Interviewer: What chemical problem does this site pose?

Designer: The target, a DUF5329 domain-containing protein from Pontibacter, offers loops where exposed backbone, polar groups and a leucine lie close together, plus a greasy stretch near its N-terminus. A binder has to cover nonpolar surface without stranding polar groups that would otherwise bond to water. Every structure here, and every judgment of whether binding rises, falls or holds, is computed rather than measured.

Interviewer: The target sequence is: MKAYVLLNLTLCAAIISAQDCFAQANTLAITEISANQLSEDQKVAHLIQVVSKMEGAMFIRNGSEHSCRQAAEHLESKWEKHRNNVKTAQGFIEELASRSGLTGEPYKIRFADGSIKTTNEVLLLELKQLEQK

The starting design, a helical minibinder of 93 residues, is: SREARRLRRMIRETEDNIREFEFIRRWALREARESRGARRRRYEFIARTMQFIINQLRLLKEYLREVLAGGVDREEYLLASATYDLAMLLEYD

Computed backbone of the complex, before any changes:
Amino acid sequence: MKAYVLLNLTLCAAIISAQDCFAQANTLAITEISANQLSEDQKVAHLIQVVSKMEGAMFIRNGSEHSCRQAAEHLESKWEKHRNNVKTAQGFIEELASRSGLTGEPYKIRFADGSIKTTNEVLLLELKQLEQK
Amino acid sequence: SREARRLRRMIRETEDNIREFEFIRRWALREARESRGARRRRYEFIARTMQFIINQLRLLKEYLREVLAGGVDREEYLLASATYDLAMLLEYD
Repeated sequence: MKAYVLLNLTLCAAIISAQDCFAQANTLAITEISANQLSEDQKVAHLIQVVSKMEGAMFIRNGSEHSCRQAAEHLESKWEKHRNNVKTAQGFIEELASRSGLTGEPYKIRFADGSIKTTNEVLLLELKQLEQK
Repeated sequence: SREARRLRRMIRETEDNIREFEFIRRWALREARESRGARRRRYEFIARTMQFIINQLRLLKEYLREVLAGGVDREEYLLASATYDLAMLLEYD
């Protein structure tokens, strides 16, 4: 049996193993049904732009620190990849922007003053403020 | 050739991914050493999972190198490309 057939089977097992890591950090997803996908796309674009402008903050993902520009690019890539399955700004925050799909570890932001918050709580507050306009 | 250039890019991207997972593995081991009980066991599990993924990516890299060295047969290229695409379903974010 050629190594590439075995490699495909073992990669499927690796994907399952990564899912088990995520299960230990799982949260309940709140699904909102929206008839206005453009409005939800605009909310997500705003959230990513807010991230891109957090100069002086370091974005922590799986123990690695990233600039605000890198974090924004990463979130944009995740949104683009998953937009057929994640339709709302709330879903974007909870499903894509809150924790690593690989490790289950929460995303965090270290601000210039040294304080640390989860990306989840920062983006949920921003979304709440955006929706009150 | 166009296929050879794509294979070289896939090899480079696989190497980049291996380095990323090696960093995450080392980070998880550090977190485990600073932890006890269930938290420690969780980080040890993450580290073992990273090592498993690294081993599979090393096999993928070797496979892609073999296809490149073998003169880039069309059928082998298509299978290698599909194997690579499957491996890239791992989200290491």

Each variant makes swaps in the incumbent, the best binder so far, and is compared with it. How does W27Q alter the interaction?

Designer: The predicted interaction is diminished. W27, in the binder's first helix, rests against the target's N62, G63 and E105. With glutamine, no reliable pose emerges, which suggests that the broad indole ring supplies a surface a small amide cannot.

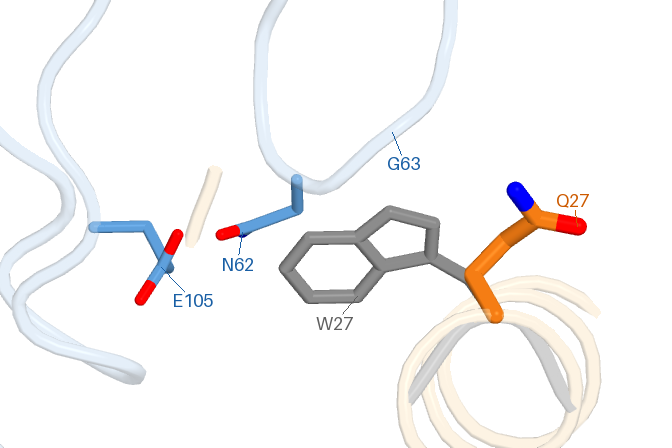
W27Q is overlaid on the earlier pose, with the old side chain gray, the new one orange, and target N62, G63 and E105 blue. Each close-up shows one of several predicted models, with close polar atoms joined by dashes; the text counts only contacts that most of the models share.

Interviewer: After R42A, does the binder attach better?

Designer: No, it is predicted to attach less well. From the second helix, R42 hydrogen-bonds to the backbone of target T103 and forms a salt bridge with target E105. Alanine can do neither, and the binder's placement becomes uncertain.

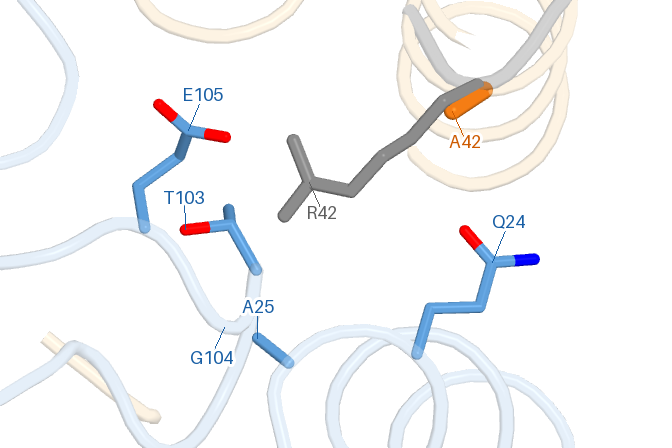
R42A is overlaid on the earlier pose near target T103, G104 and E105.

Interviewer: Is W27D/E91L likely to strengthen binding?

Designer: No, it is expected to weaken it. Besides removing the tryptophan, it replaces third-helix E91, whose side chain hydrogen-bonds to target H82 while its backbone bonds to that of target L102. There is no dependable pose, and the two effects cannot be separated.

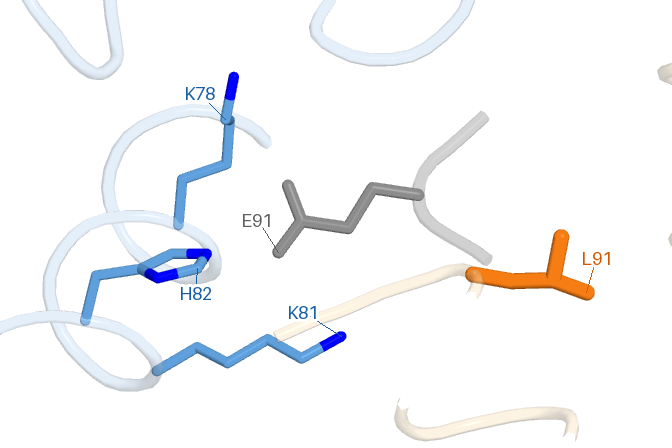
E91L is overlaid on the earlier pose near target K78, K81 and H82.

Interviewer: Which direction does binding move with I46R?

Designer: Downward, in the prediction. I46, in the second helix, sits against target T103. A long, charged arginine may fit poorly in that close contact, though the variant's pose is too uncertain to confirm it.

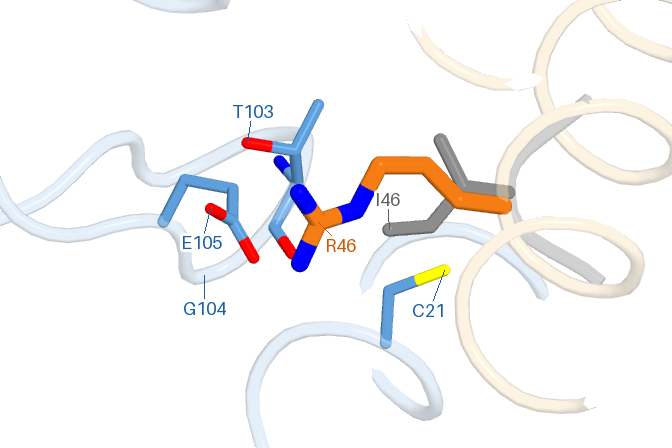
I46R is overlaid on the earlier pose near target C21, T103, G104 and E105.

Interviewer: Does I24W/T83L hold the target more tightly?

Designer: Seemingly not; its modelled grip loosens. First-helix I24 touches target N62, and third-helix T83 meets target L7 and N8. Both replacements are bulkier, so crowding is plausible, but no clear pose shows where.

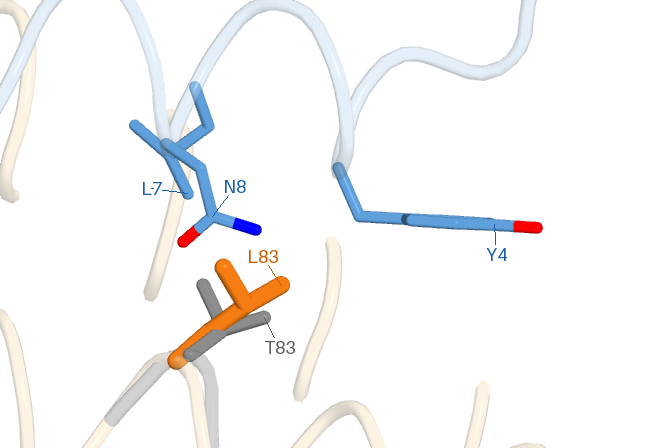
T83L is overlaid on the earlier pose near target Y4, L7 and N8.

Interviewer: Does E91L/D93S reduce the binder's hold?

Designer: Yes, the computed hold is reduced, and the pose is unsettled. Leucine cannot keep E91's hydrogen bond to target H82. D93, at the binder's tail, bonds to target Y107 through its backbone, which serine could also do, so that contact alone explains little.

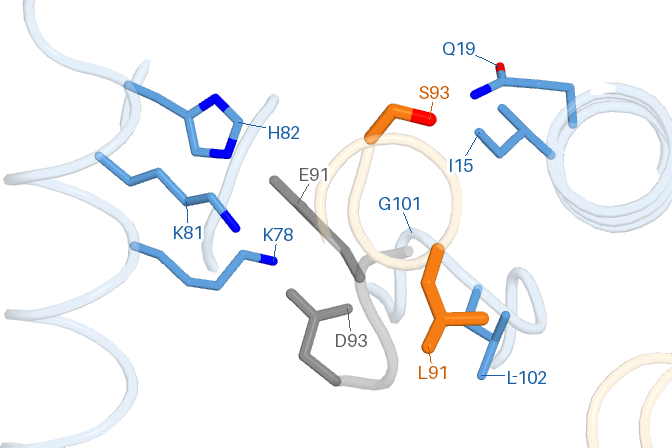
E91L/D93S is overlaid on the earlier pose near target K78, K81, H82, G101 and L102.

Interviewer: What does W27E/F45R do to the interaction?

Designer: It diminishes it, by prediction. The binder gives up the tryptophan lying across the target's loops and second-helix F45, which contacts target C21. Trading aromatic surface for charge probably costs packing, and no trustworthy arrangement results.

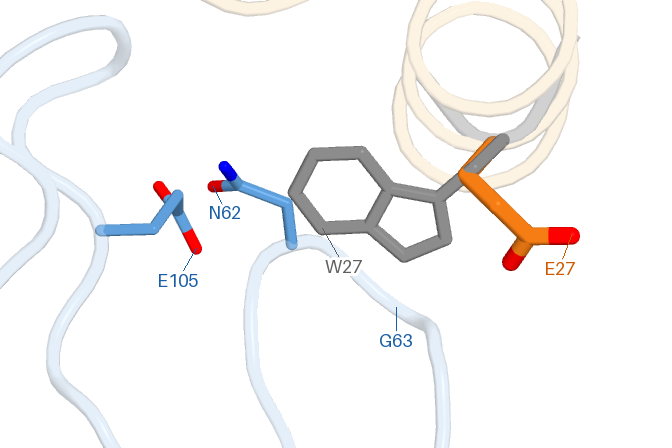
W27E is overlaid on the earlier pose near target N62, G63 and E105.

Interviewer: Is attachment better after F23R/W27N?

Designer: No, the predicted attachment is poorer. F23 lies against target G63 and S64, beside the patch that binder W27 covers. The first helix loses both rings, and its docking becomes doubtful. The result fits the other swaps of W27 but says little about F23R alone.

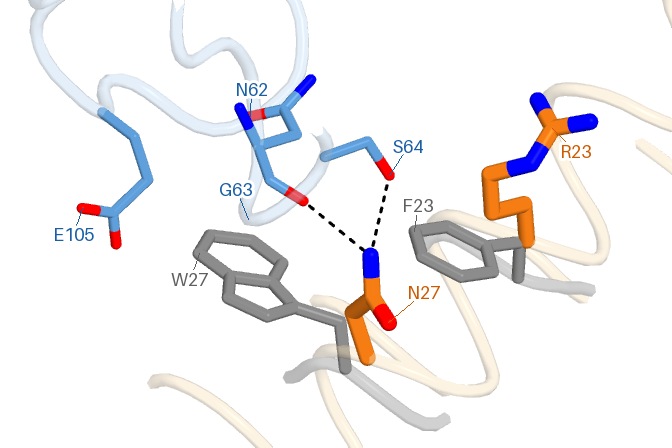
F23R/W27N is shown with target N62, G63, S64 and E105.

Interviewer: Is I24Y/L59I likely to bind more strongly?

Designer: No, weaker binding is predicted, with no convincing pose. Binder I24 contacts target N62, and second-helix L59 contacts target L7. Position 24 may dislike large aromatics, but both tyrosine and tryptophan come paired with another swap. The starting design remains the incumbent.

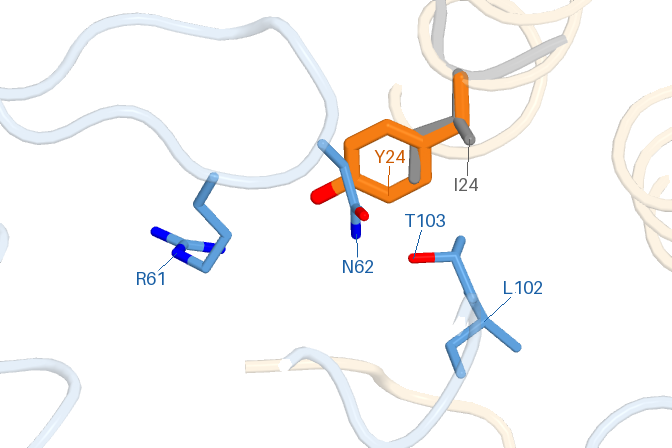
I24Y is overlaid on the earlier pose near target R61, N62, L102 and T103.

Interviewer: Which way does binding move with F23R/Y92S?

Designer: Upward, as computed, and this becomes the incumbent. Where F23 leaned on target G63 and S64, R23 hydrogen-bonds to target S64 and the backbone of N62. Donors plausibly suit that polar edge. In the binder's tail, Y92 only grazed target L102 and S92 makes no lasting contact, while D93 now settles against target S100. Neither swap can claim the gain alone.

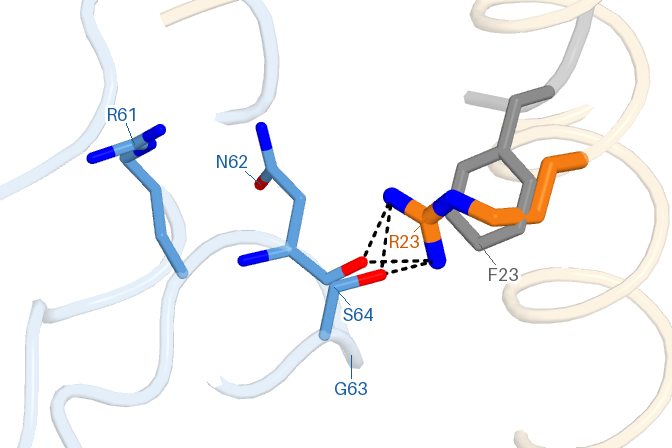
F23R is shown with target R61, N62, G63 and S64.

Interviewer: Does Y43N/M50L grip more tightly?

Designer: Seemingly not; the predicted grip is far looser, and the pose is unreliable. In the second helix, Y43 both lies against target E105 and hydrogen-bonds to it, while M50 touches target L102. Asparagine probably lacks tyrosine's reach, and branched leucine may not fit as flexible methionine does.

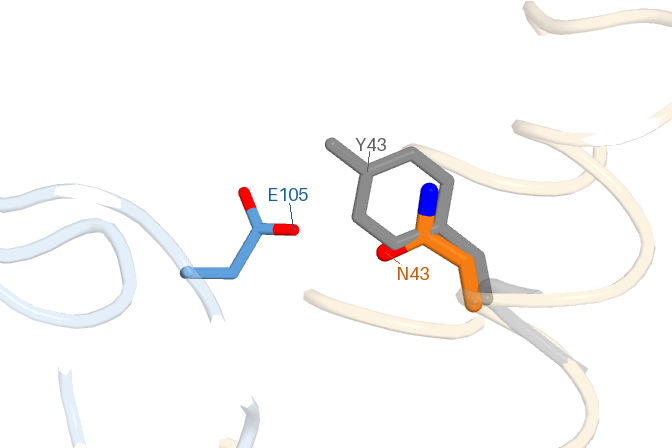
Y43N is overlaid on the earlier pose near target E105.

Interviewer: Does E91F reduce the hold?

Designer: No, the modelled hold becomes firmer, and the swap is carried forward. In the incumbent, E91 no longer has a stable partner, unlike in the starting design. F91 meets target L9, and the pose shifts. Replacing an idle charge with a ring beside leucine makes chemical sense, although the shift may contribute too.

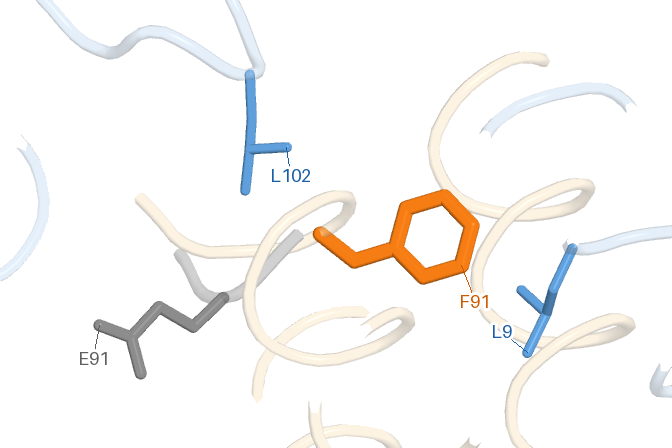
E91F is shown near target L9 and L102, with the old binder overlaid on the new pose.

Interviewer: How does T83V alter the interaction?

Designer: It leaves the predicted interaction about the same, so the incumbent stays. T83 now only skims target V5, L6 and L9. Valine, similar in size but without the hydroxyl, rests on target L6, apparently too small a change to matter.

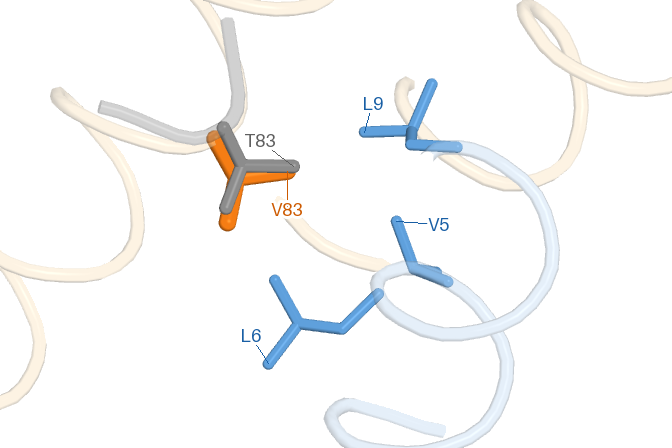
T83V is shown with target V5, L6 and L9.

Interviewer: Does the binder attach better with L59R?

Designer: No, about as before in the prediction, and the swap is not kept. L59 brushes target V5 and N8, whereas R59 lies along target Y4 and hydrogen-bonds to it. The cost of ordering and desolvating arginine may offset that gain.

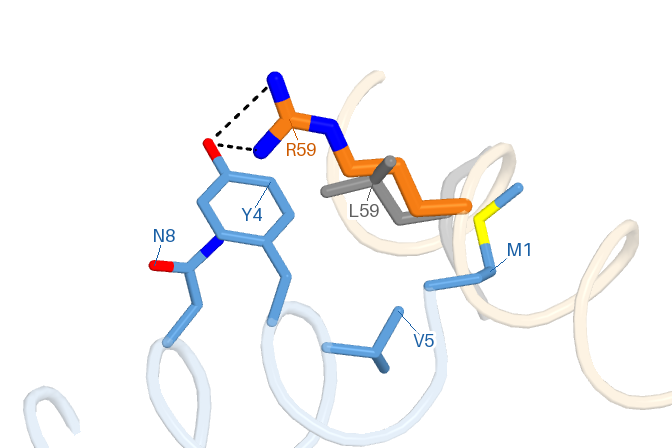
L59R is shown with target M1, Y4, V5 and N8.

Interviewer: Is W27E on its own likely to strengthen binding?

Designer: No, it is expected to weaken it greatly. W27 still covers target N62, G63 and E105, and with glutamate there is no credible pose. The ring is gone, and the new negative charge may also repel target E105.

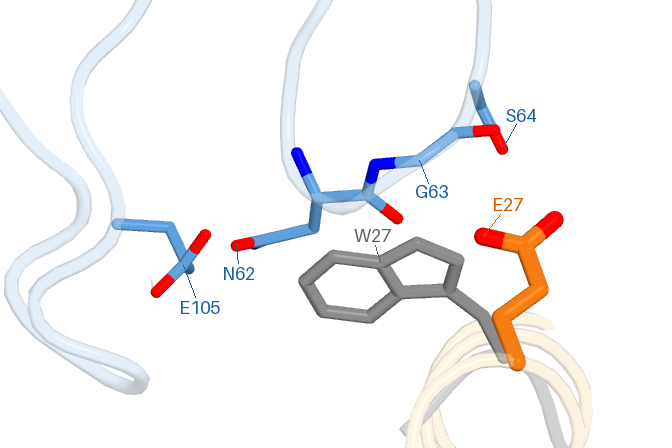
W27E is overlaid on the earlier pose near target N62, G63, S64 and E105.

Interviewer: Which direction does F21I/L79I take binding?

Designer: Upward, by prediction, and both swaps join the incumbent. First-helix I21 touches target L102 as phenylalanine did. Third-helix L79 scarcely reached target K2 and L6, and I79 has no regular partner. Elsewhere, binder M50 gains packing against target L102 and T103, and binder L89 against target H82, while D93 loses its backbone bond to target Y107. The pair may let the helices seat more closely.

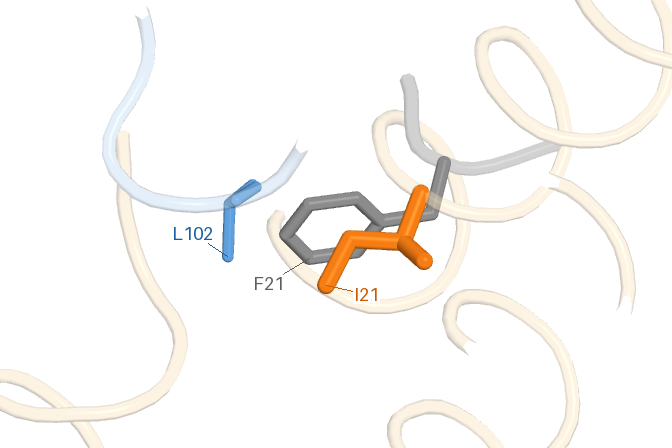
F21I is shown with target L102.

Interviewer: Does Y43I/L89A hold on more tightly?

Designer: Seemingly not; its computed grip loosens. I43 hardly reaches target E105 and lacks tyrosine's hydroxyl, while A89 gives up leucine's contact with target H82. Binder R39 gains a salt bridge to target E105, but that apparently fails to compensate.

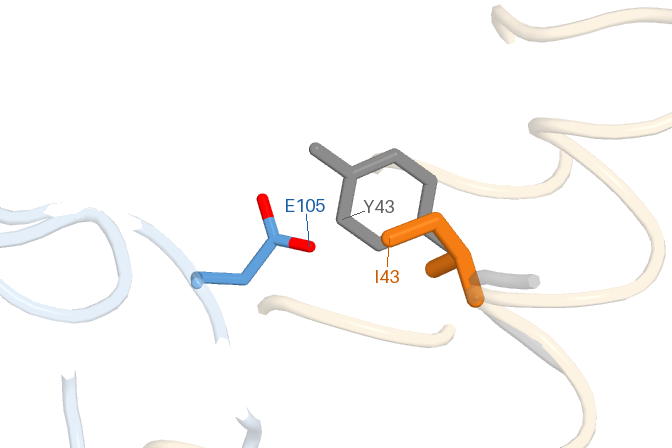
Y43I is shown near target E105, with the old binder overlaid on the new pose.

Interviewer: Does R42Q/I46L reduce the hold?

Designer: Yes, the predicted hold is reduced. Shorter, neutral Q42 keeps neither the salt bridge to target E105 nor the bond to the target's T103 backbone. L46 still meets target T103 but loses isoleucine's contact with E105. Given R42A, losing arginine is probably part of the cause.

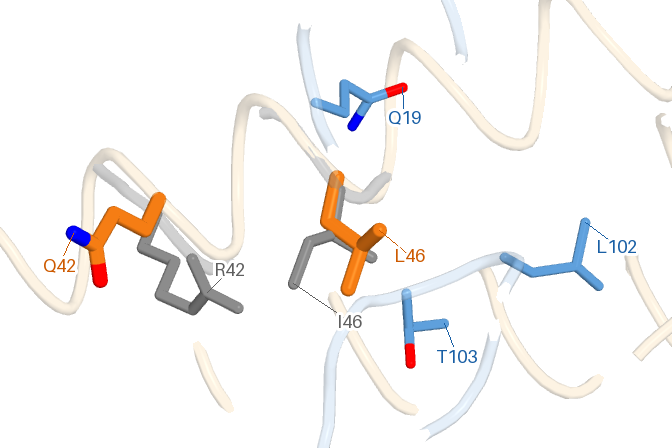
R42Q/I46L is shown near target Q19, L102 and T103, with the old binder overlaid on the new pose.

Interviewer: How does R23Y/I53V alter the interaction?

Designer: The modelled interaction is greatly diminished. R23's bond to the backbone of target N62 gives way to a tyrosine that covers target N62, G63 and E105 and hydrogen-bonds to E105. In the second helix, V53 loses isoleucine's faint touch on target L102. These contacts do not explain so large a drop, though the binder also adopts a different pose.

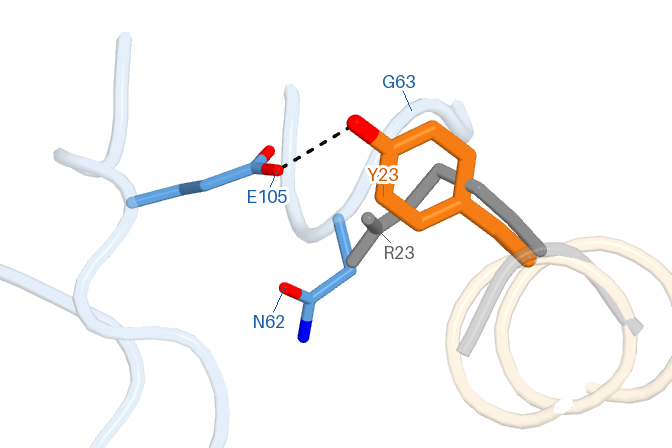
R23Y is shown near target N62, G63 and E105, with the old binder overlaid on the new pose.

Interviewer: Which design is best overall?

Designer: The one carrying F21I/F23R/L79I/E91F/Y92S, which is predicted to bind far better than the start and has a confidently modelled interface. Its sequence is: SREARRLRRMIRETEDNIREIERIRRWALREARESRGARRRRYEFIARTMQFIINQLRLLKEYLREVLAGGVDREEYLIASATYDLAMLLFSD

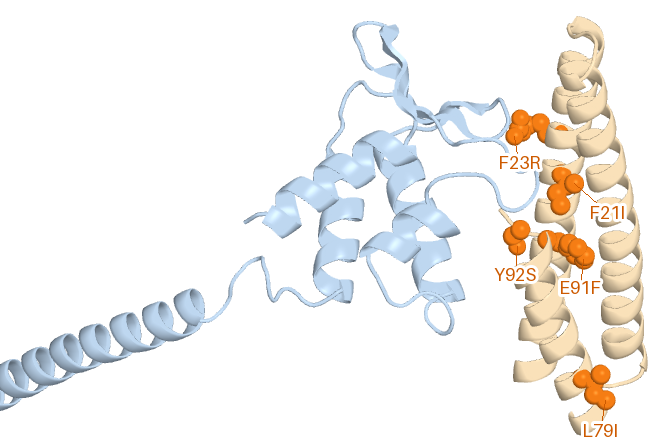
The final complex shows the target in pale blue and the binder in pale orange, with side chains that differ from the start as orange spheres.

Interviewer: What does this target want from a binder?

Designer: The predictions favor a grip on two target loops, one around N62 and G63, the other from S100 to Y107. On the binder, they favor a broad tryptophan at 27 spanning both, with arginine at 42 and tyrosine at 43 offering target E105 a positive charge and a hydroxyl. Arginine at 23 supplies a donor for the backbone of target N62. Single swaps support the roles of 27 and 42, while the evidence for 23 and 43 comes from pairs.

Around that core, the favored binder uses aliphatic side chains: I21 and M50 on target L102, I24 on target N62, I46 on target T103 and E105, and L89 on target H82. Its terminal D93 adds hydrogen bonds to target N62, H74, S100, G101 and Y107. Phenylalanine is preferred to glutamate at binder position 91, although it is not among the final design's main contacts.

The predictions argue against polar or acidic replacements for binder W27, shortening R42 or Y43, putting arginine at 46 and, less certainly, placing large rings at 24. Extra contacts from binder positions 59 and 83 to the target's N-terminal stretch bring no predicted benefit.